# Changes to a minibinder against a Hyphomicrobiales head-tail adaptor protein

The starting design is a 90-residue helical minibinder that lays its second and third helices against the target, a head-tail adaptor protein from Hyphomicrobiales (possibly one domain of it). Every structure and effect described here is computed, not measured.

Target: MSGPLLTGQIAKAIYAGFKGKLLTGQLRQQSAGGLDEYGDPTPGTVTLSPMQGFTDEYDDAYRARAGIPETDLIVNIFAQSLPAGIRPGKDDKAQFLGQWYQIRAVKTDPATALWTCQAFRIEAPAP

Starting design: SDSDDDNKERLNKLLSMVRRIIYRAEKKIKDAKDDDDDDGDKKYKKYKEILKGAQSIYEVLEYLQETGMLSEELLKTILRIVRFLNRLMQ

Predicted starting complex, target first:
Amino acid sequence: MSGPLLTGQIAKAIYAGFKGKLLTGQLRQQSAGGLDEYGDPTPGTVTLSPMQGFTDEYDDAYRARAGIPETDLIVNIFAQSLPAGIRPGKDDKAQFLGQWYQIRAVKTDPATALWTCQAFRIEAPAP
Amino acid sequence: SDSDDDNKERLNKLLSMVRRIIYRAEKKIKDAKDDDDDDGDKKYKKYKEILKGAQSIYEVLEYLQETGMLSEELLKTILRIVRFLNRLMQ
Repeated sequence: MSGPLLTGQIAKAIYAGFKGKLLTGQLRQQSAGGLDEYGDPTPGTVTLSPMQGFTDEYDDAYRARAGIPETDLIVNIFAQSLPAGIRPGKDDKAQFLGQWYQIRAVKTDPATALWTCQAFRIEAPAP
Repeated sequence: SDSDDDNKERLNKLLSMVRRIIYRAEKKIKDAKDDDDDDGDKKYKKYKEILKGAQSIYEVLEYLQETGMLSEELLKTILRIVRFLNRLMQ
């Protein structure tokens, strides 16, 4: 949905002071695969996008109420730090400071200031 | 309504938190300038980045206060960012 110009400007203003080196990472997305001429599976295309964000923990009361597994944490991504048209989705992977996370679910706010992702730690994915 | 008053309270608390972060970051920057070793340069850069973030958030909060464009979810998102800044301050 096209938000009001004011909401887009709010997200941009929030991010303006964080541009630079504060907690730089990357978002890894892989498109759906297909089949080759022999009917064998082919992998999808991997795209790596630079971004900025930070991690956080769920509070214990919320974990219990919402059924959040103990393995899961919060990965916040500044929406304005991502290339245009790029947004995180389920099963995408994020990396900060050498640690990789797989995204389980994504939510946001009315200004789309942050993509707030429920995620869990994984080993580095294959290139 | 009561939800509007709650959001004004959330906004005021966020403004206070961010003003404190700005004050503390400015003190840390001043202290880092007085330190002659390599740790002073790293601290200076760190706290300058925190200050830039806090100032941006403060300007956004003032804009929201002036326009009355308050939403609980947006203020909660800003709180996540403010808590992150606090963690960086120590």

Binder helix 2 follows a target helix, with V60 against the target's A13 and I14, and S56 hydrogen-bonded to the backbone of its G17. Helix 3 crosses the neighboring strands. Its I81 sits among the target's F18, F54, F78 and L114, while T77 and R87 make polar contacts with target D109 and D56, respectively.

Each variant is made from the current lead, initially this design, and compared with it. Changes always refer to binder residues.

## E49H+L85R

Mutant: E49H+L85R; predicted classification: strongly affinity-reducing. In helix 2, position 49 leaves target L22 for G17, F18 and K21. In helix 3, R85 puts a charge beside target F18, where leucine offered a nonpolar surface. Both new residues hydrogen-bond to the target's G17 backbone, but binder G53 and S56 lose their bonds to it, apparently a poor exchange.

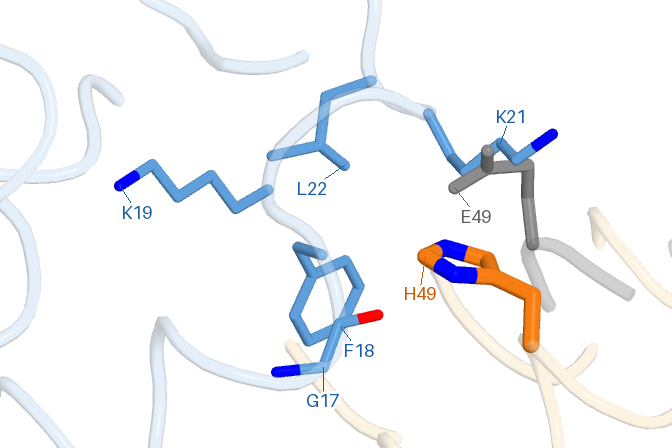
E49H beside target G17, F18, K21 and L22, with the old side chain gray, the new one orange and the target's residues blue. These views use one predicted model apiece and draw its polar contacts as dashes; the text counts only contacts that most of the models share.

## Y63L+I81F

On this prediction, Y63L+I81F would make binding weaker. L63, in helix 2, keeps target L6 but trades I10 for Q9. F81 retains isoleucine's hydrophobic partners and adds target I14, yet binder G53 loses its backbone bond to target G17. The ring may crowd the helices apart, though either change could be responsible.

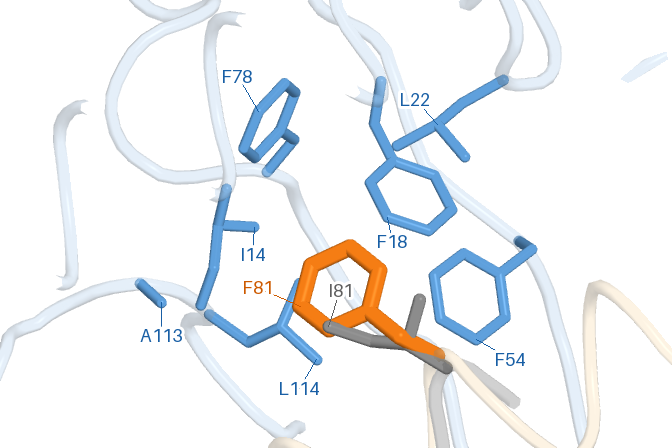
I81F among target I14, F18, F54, F78 and L114.

## K8E+K45E

With K8E+K45E, the modelled complex stays about as stable as before. Neither position, in helices 1 and 2 respectively, has a steady target contact before or after, which probably explains why the charge reversals matter so little. They are not kept.

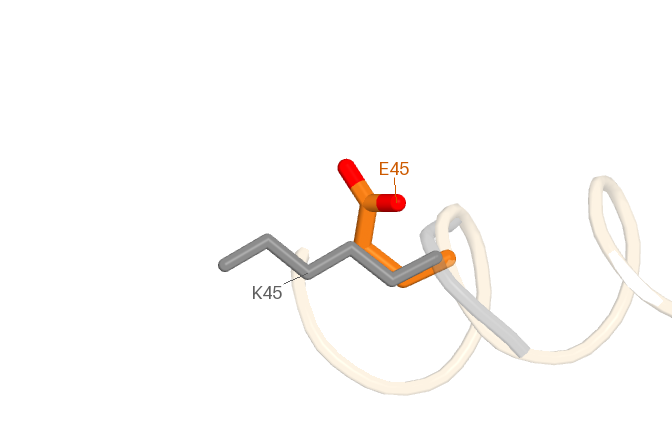
K45E, with no target residue near enough to draw.

## T77H+R80V

The predicted grip of the T77H+R80V variant on the target loosens. H77 preserves the hydrogen bond to target D109 and also reaches T108. V80 touches target F54 and removes a positive charge from beside K107. Both look reasonable, and the contacts do not explain the decline.

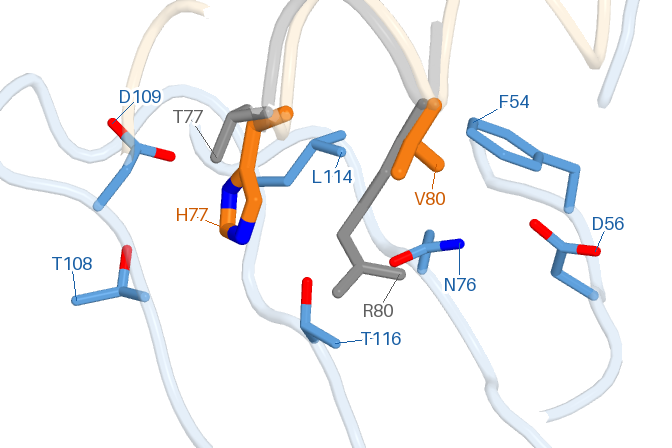
T77H+R80V near target F54, T108, D109 and L114.

## S71A+T77D

The binder with S71A+T77D is predicted to be comparable to the current lead. Loop position 71 only grazes target P110 in either form. D77 still rests against target D109 and L114, but replaces the hydrogen bond with a like-charge pairing, and binder E73 leaves target P110. The bond to D109 therefore seems dispensable. The lead is unchanged.

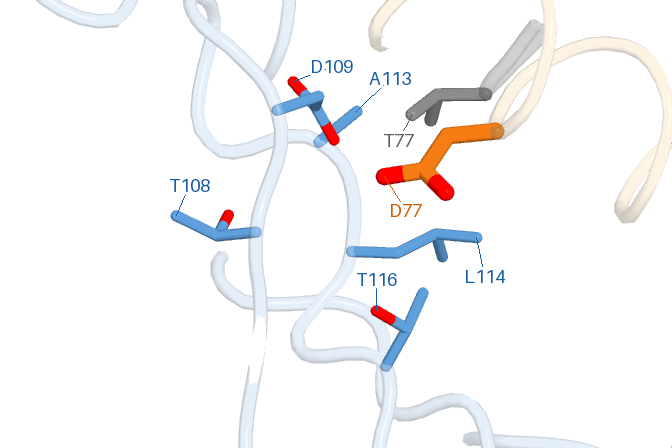
T77D beside target D109 and L114.

## S56T+L88K

Mutant: S56T+L88K; predicted classification: affinity-reducing. T56 leans against target I14 and G17 without serine's hydrogen bond, perhaps because its added methyl group disturbs the geometry. Near the end of helix 3, L88 only brushed target L22, and K88 has no steady partner. The lost bond is a plausible cause, but is not tested alone.

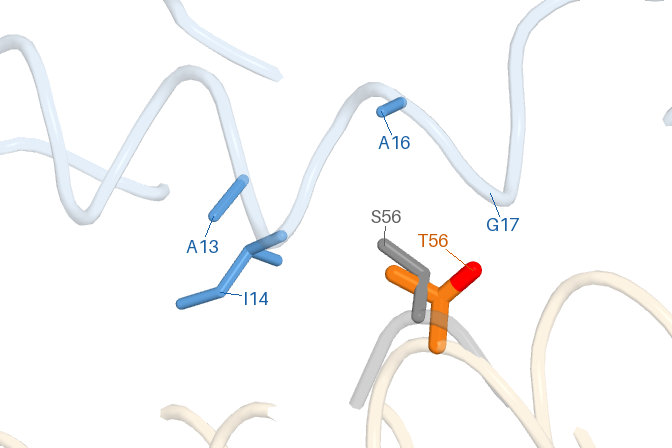
S56T beside target I14 and G17.

## I81Y+F84L

On this prediction, I81Y+F84L would make binding much weaker. L84 keeps phenylalanine's contacts with target L23 and F54. Y81 hydrogen-bonds to the target's I14 backbone but gives up F54 and L114. Helix 2 also suffers: S56 loses its bond, and V60 leaves target A13 and I14. A long, polar-tipped ring seems ill suited to this hydrophobic site.

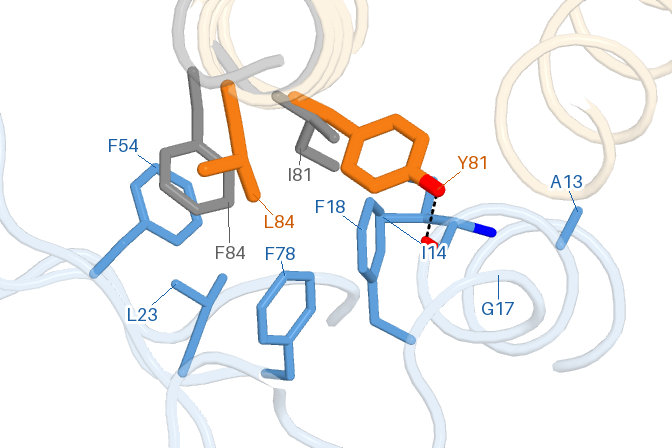
I81Y+F84L near target I14, F18, L23, F54 and F78.

## S56F+R87V

Owing to S56F+R87V, the modelled complex weakens. F56 lies across target A13, A16 and G17, but has no hydroxyl to bond with the backbone. V87 loses arginine's salt bridge to target D56 and its hydrogen bond to the T55 backbone. The added nonpolar contact apparently fails to repay these losses.

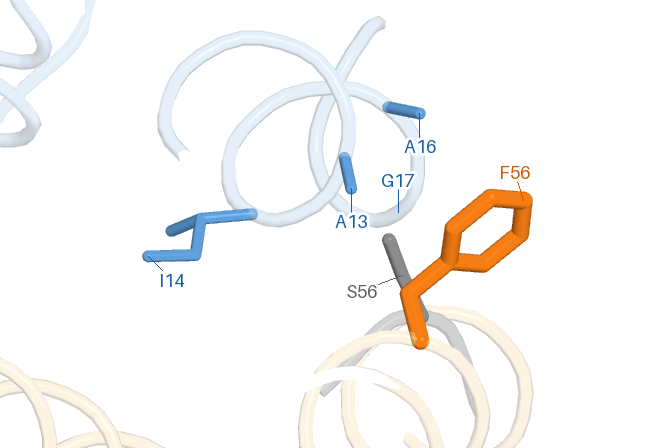
S56F against target A13, A16 and G17.

## T77S+R83K

The predicted grip of the T77S+R83K variant on the target tightens. S77 keeps threonine's hydrogen bond to target D109 and its contact with L114. Further along helix 3, K83 forms a salt bridge with target D56, which R83 scarcely reached. Binder R80 also settles against target L114, although G53 loses its backbone bond. The new charge pair is an attractive explanation, but the changes arrive together. Both carry forward in the new lead.

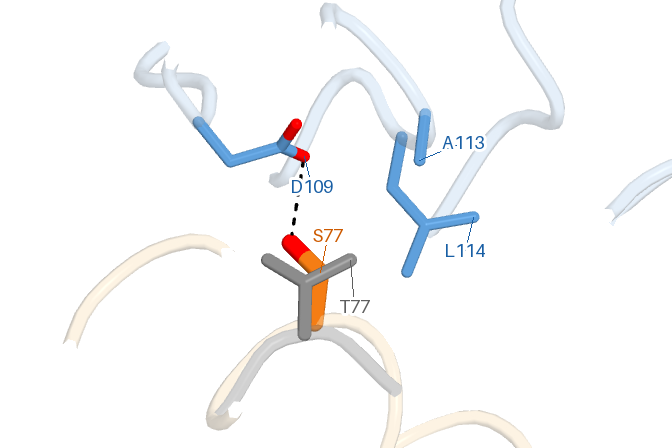
T77S beside target D109 and L114.

## L74H+L85I

The binder with L74H+L85I is predicted to be a far weaker hit than the current lead. Early in helix 3, L74 rested against target A111, whereas H74 turns to hydrogen-bond with target S2 and T7. I85 still touches target F18, but binder S56 loses its bond and V60 leaves target A13. Polarity at 74 or different branching at 85 may unsettle the fit.

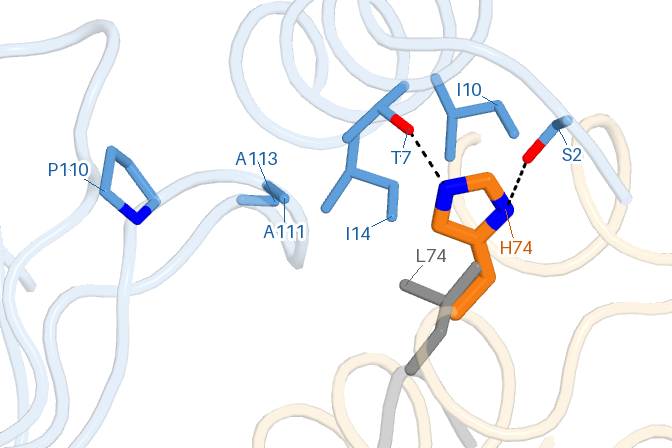
L74H near target S2, T7, I10 and A111.

## R80K+F84D

Mutant: R80K+F84D; predicted classification: strongly affinity-reducing. The variant cannot be placed reliably, so its contacts are unknown. In the lead, R80 lies along target F54, L114 and T116, and F84 also covers F54. Lysine preserves the charge at 80, while aspartate would bring a carboxylate to an aromatic surface, making F84D the likelier cause.

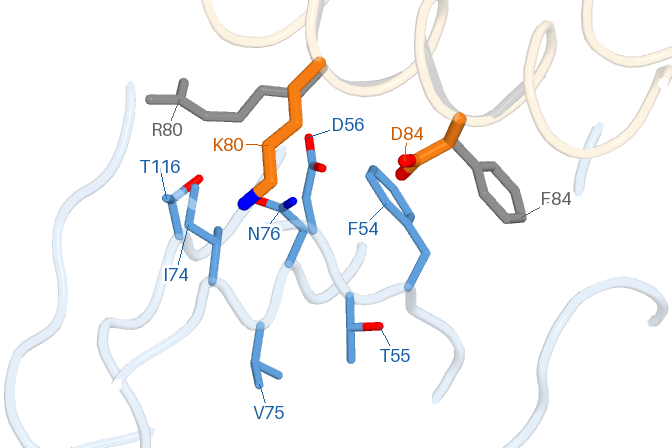
R80K+F84D laid onto the earlier design's pose, near target F54, D56 and N76.

## L74M+R80Q

On this prediction, L74M+R80Q would make binding weaker. M74 keeps the contact with target A111. Q80 stays against target F54 and hydrogen-bonds to N76, but loses L114 and T116. Arginine's reach across these strands may be worth more than relief from the like charge of target K107.

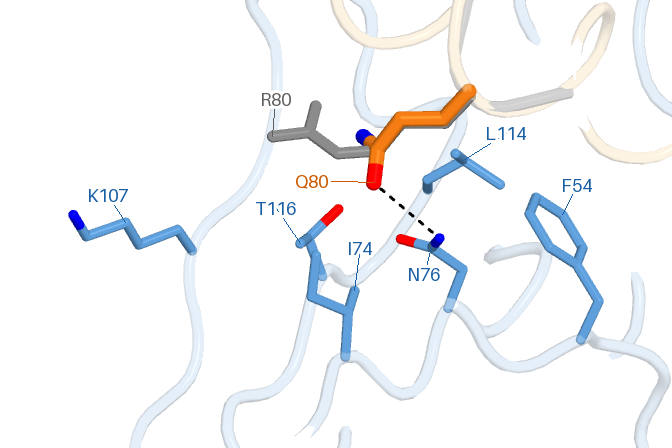
R80Q near target F54, N76, K107, L114 and T116.

## S77T+F84M

With S77T+F84M, the modelled complex holds about as well as before. T77 makes the same contacts as serine. M84 retains target F54 and adds F18 and L23, suggesting that a flexible hydrophobic chain can stand in for the ring. The return to threonine hints that K83 drove the earlier gain, though M84 could be masking a cost. Neither change is kept.

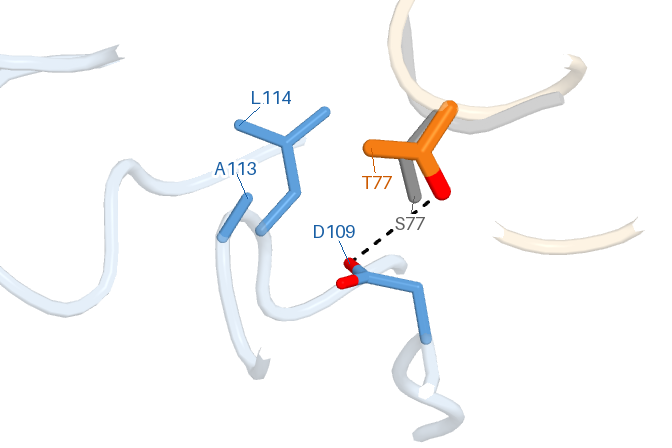
S77T beside target D109 and L114.

## L85A+R87K

The predicted grip of the L85A+R87K variant on the target loosens sharply. A85 still touches target F18, with much less side chain. K87 keeps the salt bridge to target D56 but loses the bond to the T55 backbone. Binder S56 again loses its hydrogen bond, and L88 leaves target L22. Leucine's bulk may help seat both helices.

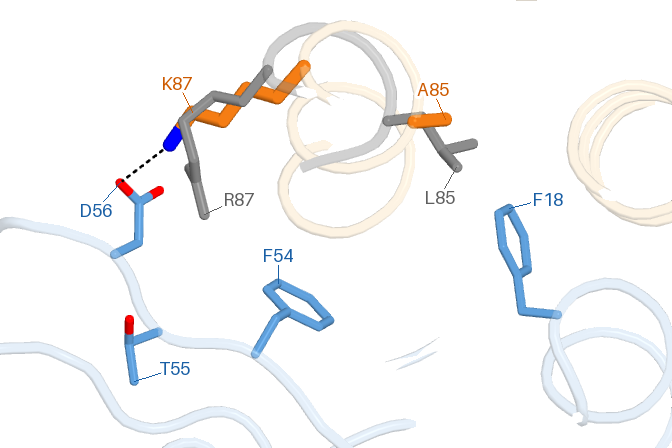
L85A+R87K near target F18, T55 and D56.

## L74Y+I81Q

The binder with L74Y+I81Q is predicted to be a far weaker hit than the current lead, and it has no dependable placement. Tyrosine would need more room than leucine beside target A111, while glutamine would put a polar amide into isoleucine's aromatic surroundings. Either could account for the result.

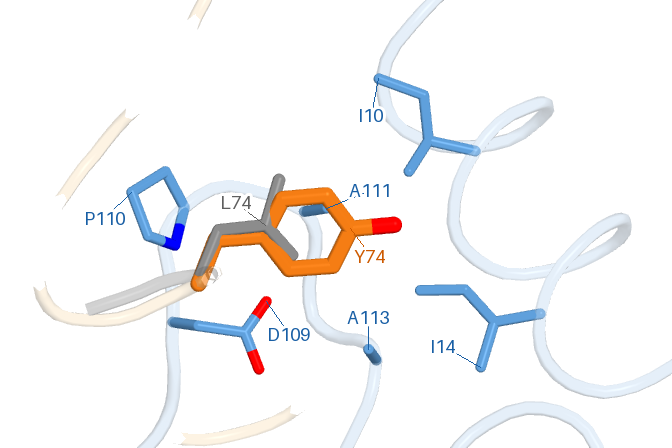
L74Y laid onto the earlier design's pose, near target I10, I14, P110 and A111.

## K83I+L85F

Mutant: K83I+L85F; predicted classification: strongly affinity-reducing. I83 hardly reaches target D56 and cannot form the salt bridge. F85 remains against target F18, but binder S56 shifts its hydrogen bond from target G17 to A13, and L88 leaves target L22. The lost charge pair and the bulkier ring may both contribute.

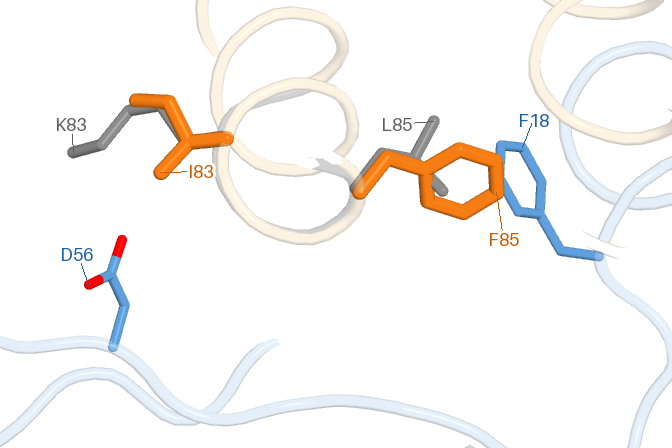
K83I+L85F beside target F18 and D56.

## L74Y+S77R

On this prediction, L74Y+S77R would make binding much weaker, leaving the binding position uncertain. Arginine could in principle pair with target D109, but is much longer than the serine that sat between D109 and L114. Both variants containing Y74 lack a reliable placement, which casts suspicion on tyrosine without clearing its partners.

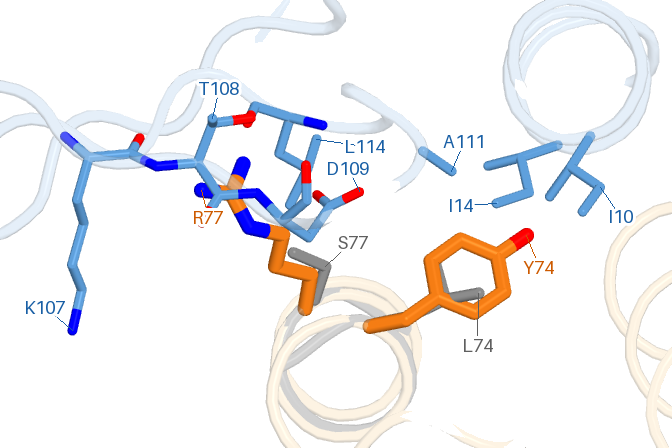
L74Y+S77R laid onto the earlier design's pose, near target D109, A111 and L114.

## K52S+I57L

Owing to K52S+I57L, the modelled complex strengthens. In helix 2, K52 only skimmed target G17, whereas S52 hydrogen-bonds to its backbone and to target K21. L57 keeps target F18 and releases I14. Binder G53 regains its backbone bond, and E49 gains one to the target's L22 backbone. A small, neutral residue at 52 may allow a closer approach beside K21, though I57L could share the credit. Both changes are kept.

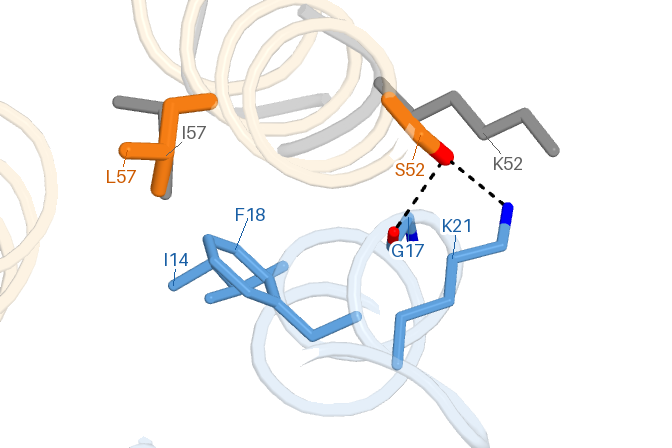
K52S+I57L near target I14, G17, F18 and K21.

## The final design

The best design is K52S+I57L+T77S+R83K. Its interface is modelled with confidence, and it is predicted to bind better than the starting design.

Final sequence: SDSDDDNKERLNKLLSMVRRIIYRAEKKIKDAKDDDDDDGDKKYKKYKEILSGAQSLYEVLEYLQETGMLSEELLKSILRIVKFLNRLMQ

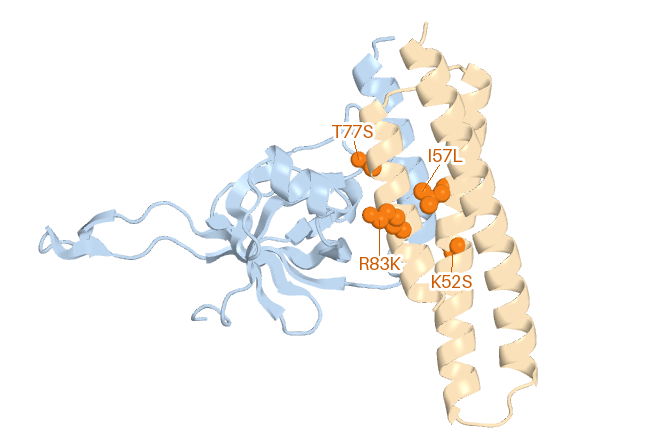
The final complex, with the target pale blue, the binder pale orange and the side chains that differ from the start shown as orange spheres.

## What the target wants from a binder

The predictions favor an aliphatic center with well-placed polar groups around it. Since all changes come in pairs, preferences at single positions remain inferences.

At the center, they favor binder I81 among target F18, F54, F78 and L114, and L85 against F18. Every variant replacing either is predicted to bind worse, and all those replacing L85 lose the bond between binder S56 and target G17. Phenylalanine or methionine suits binder position 84 over target F54, and leucine suits 74 beside target A111.

Along the target helix, the favored arrangement has small binder residues, S52, G53 and S56, bonding to the G17 backbone, with L57 and V60 supplying hydrophobic contact. On the strand side, it has binder K83 and R87 pairing with target D56, and R80 stretching across F54, L114 and T116. Serine or threonine serves at binder position 77, and even aspartate appears tolerated.

The predictions argue against rings or polar groups at binder position 81, any of the tested replacements at 85, a charge at 84, rings at 74, and larger side chains at 56. Extra contacts are no guarantee of improvement, especially when they come at the expense of the hydrogen bonds to the target's G17.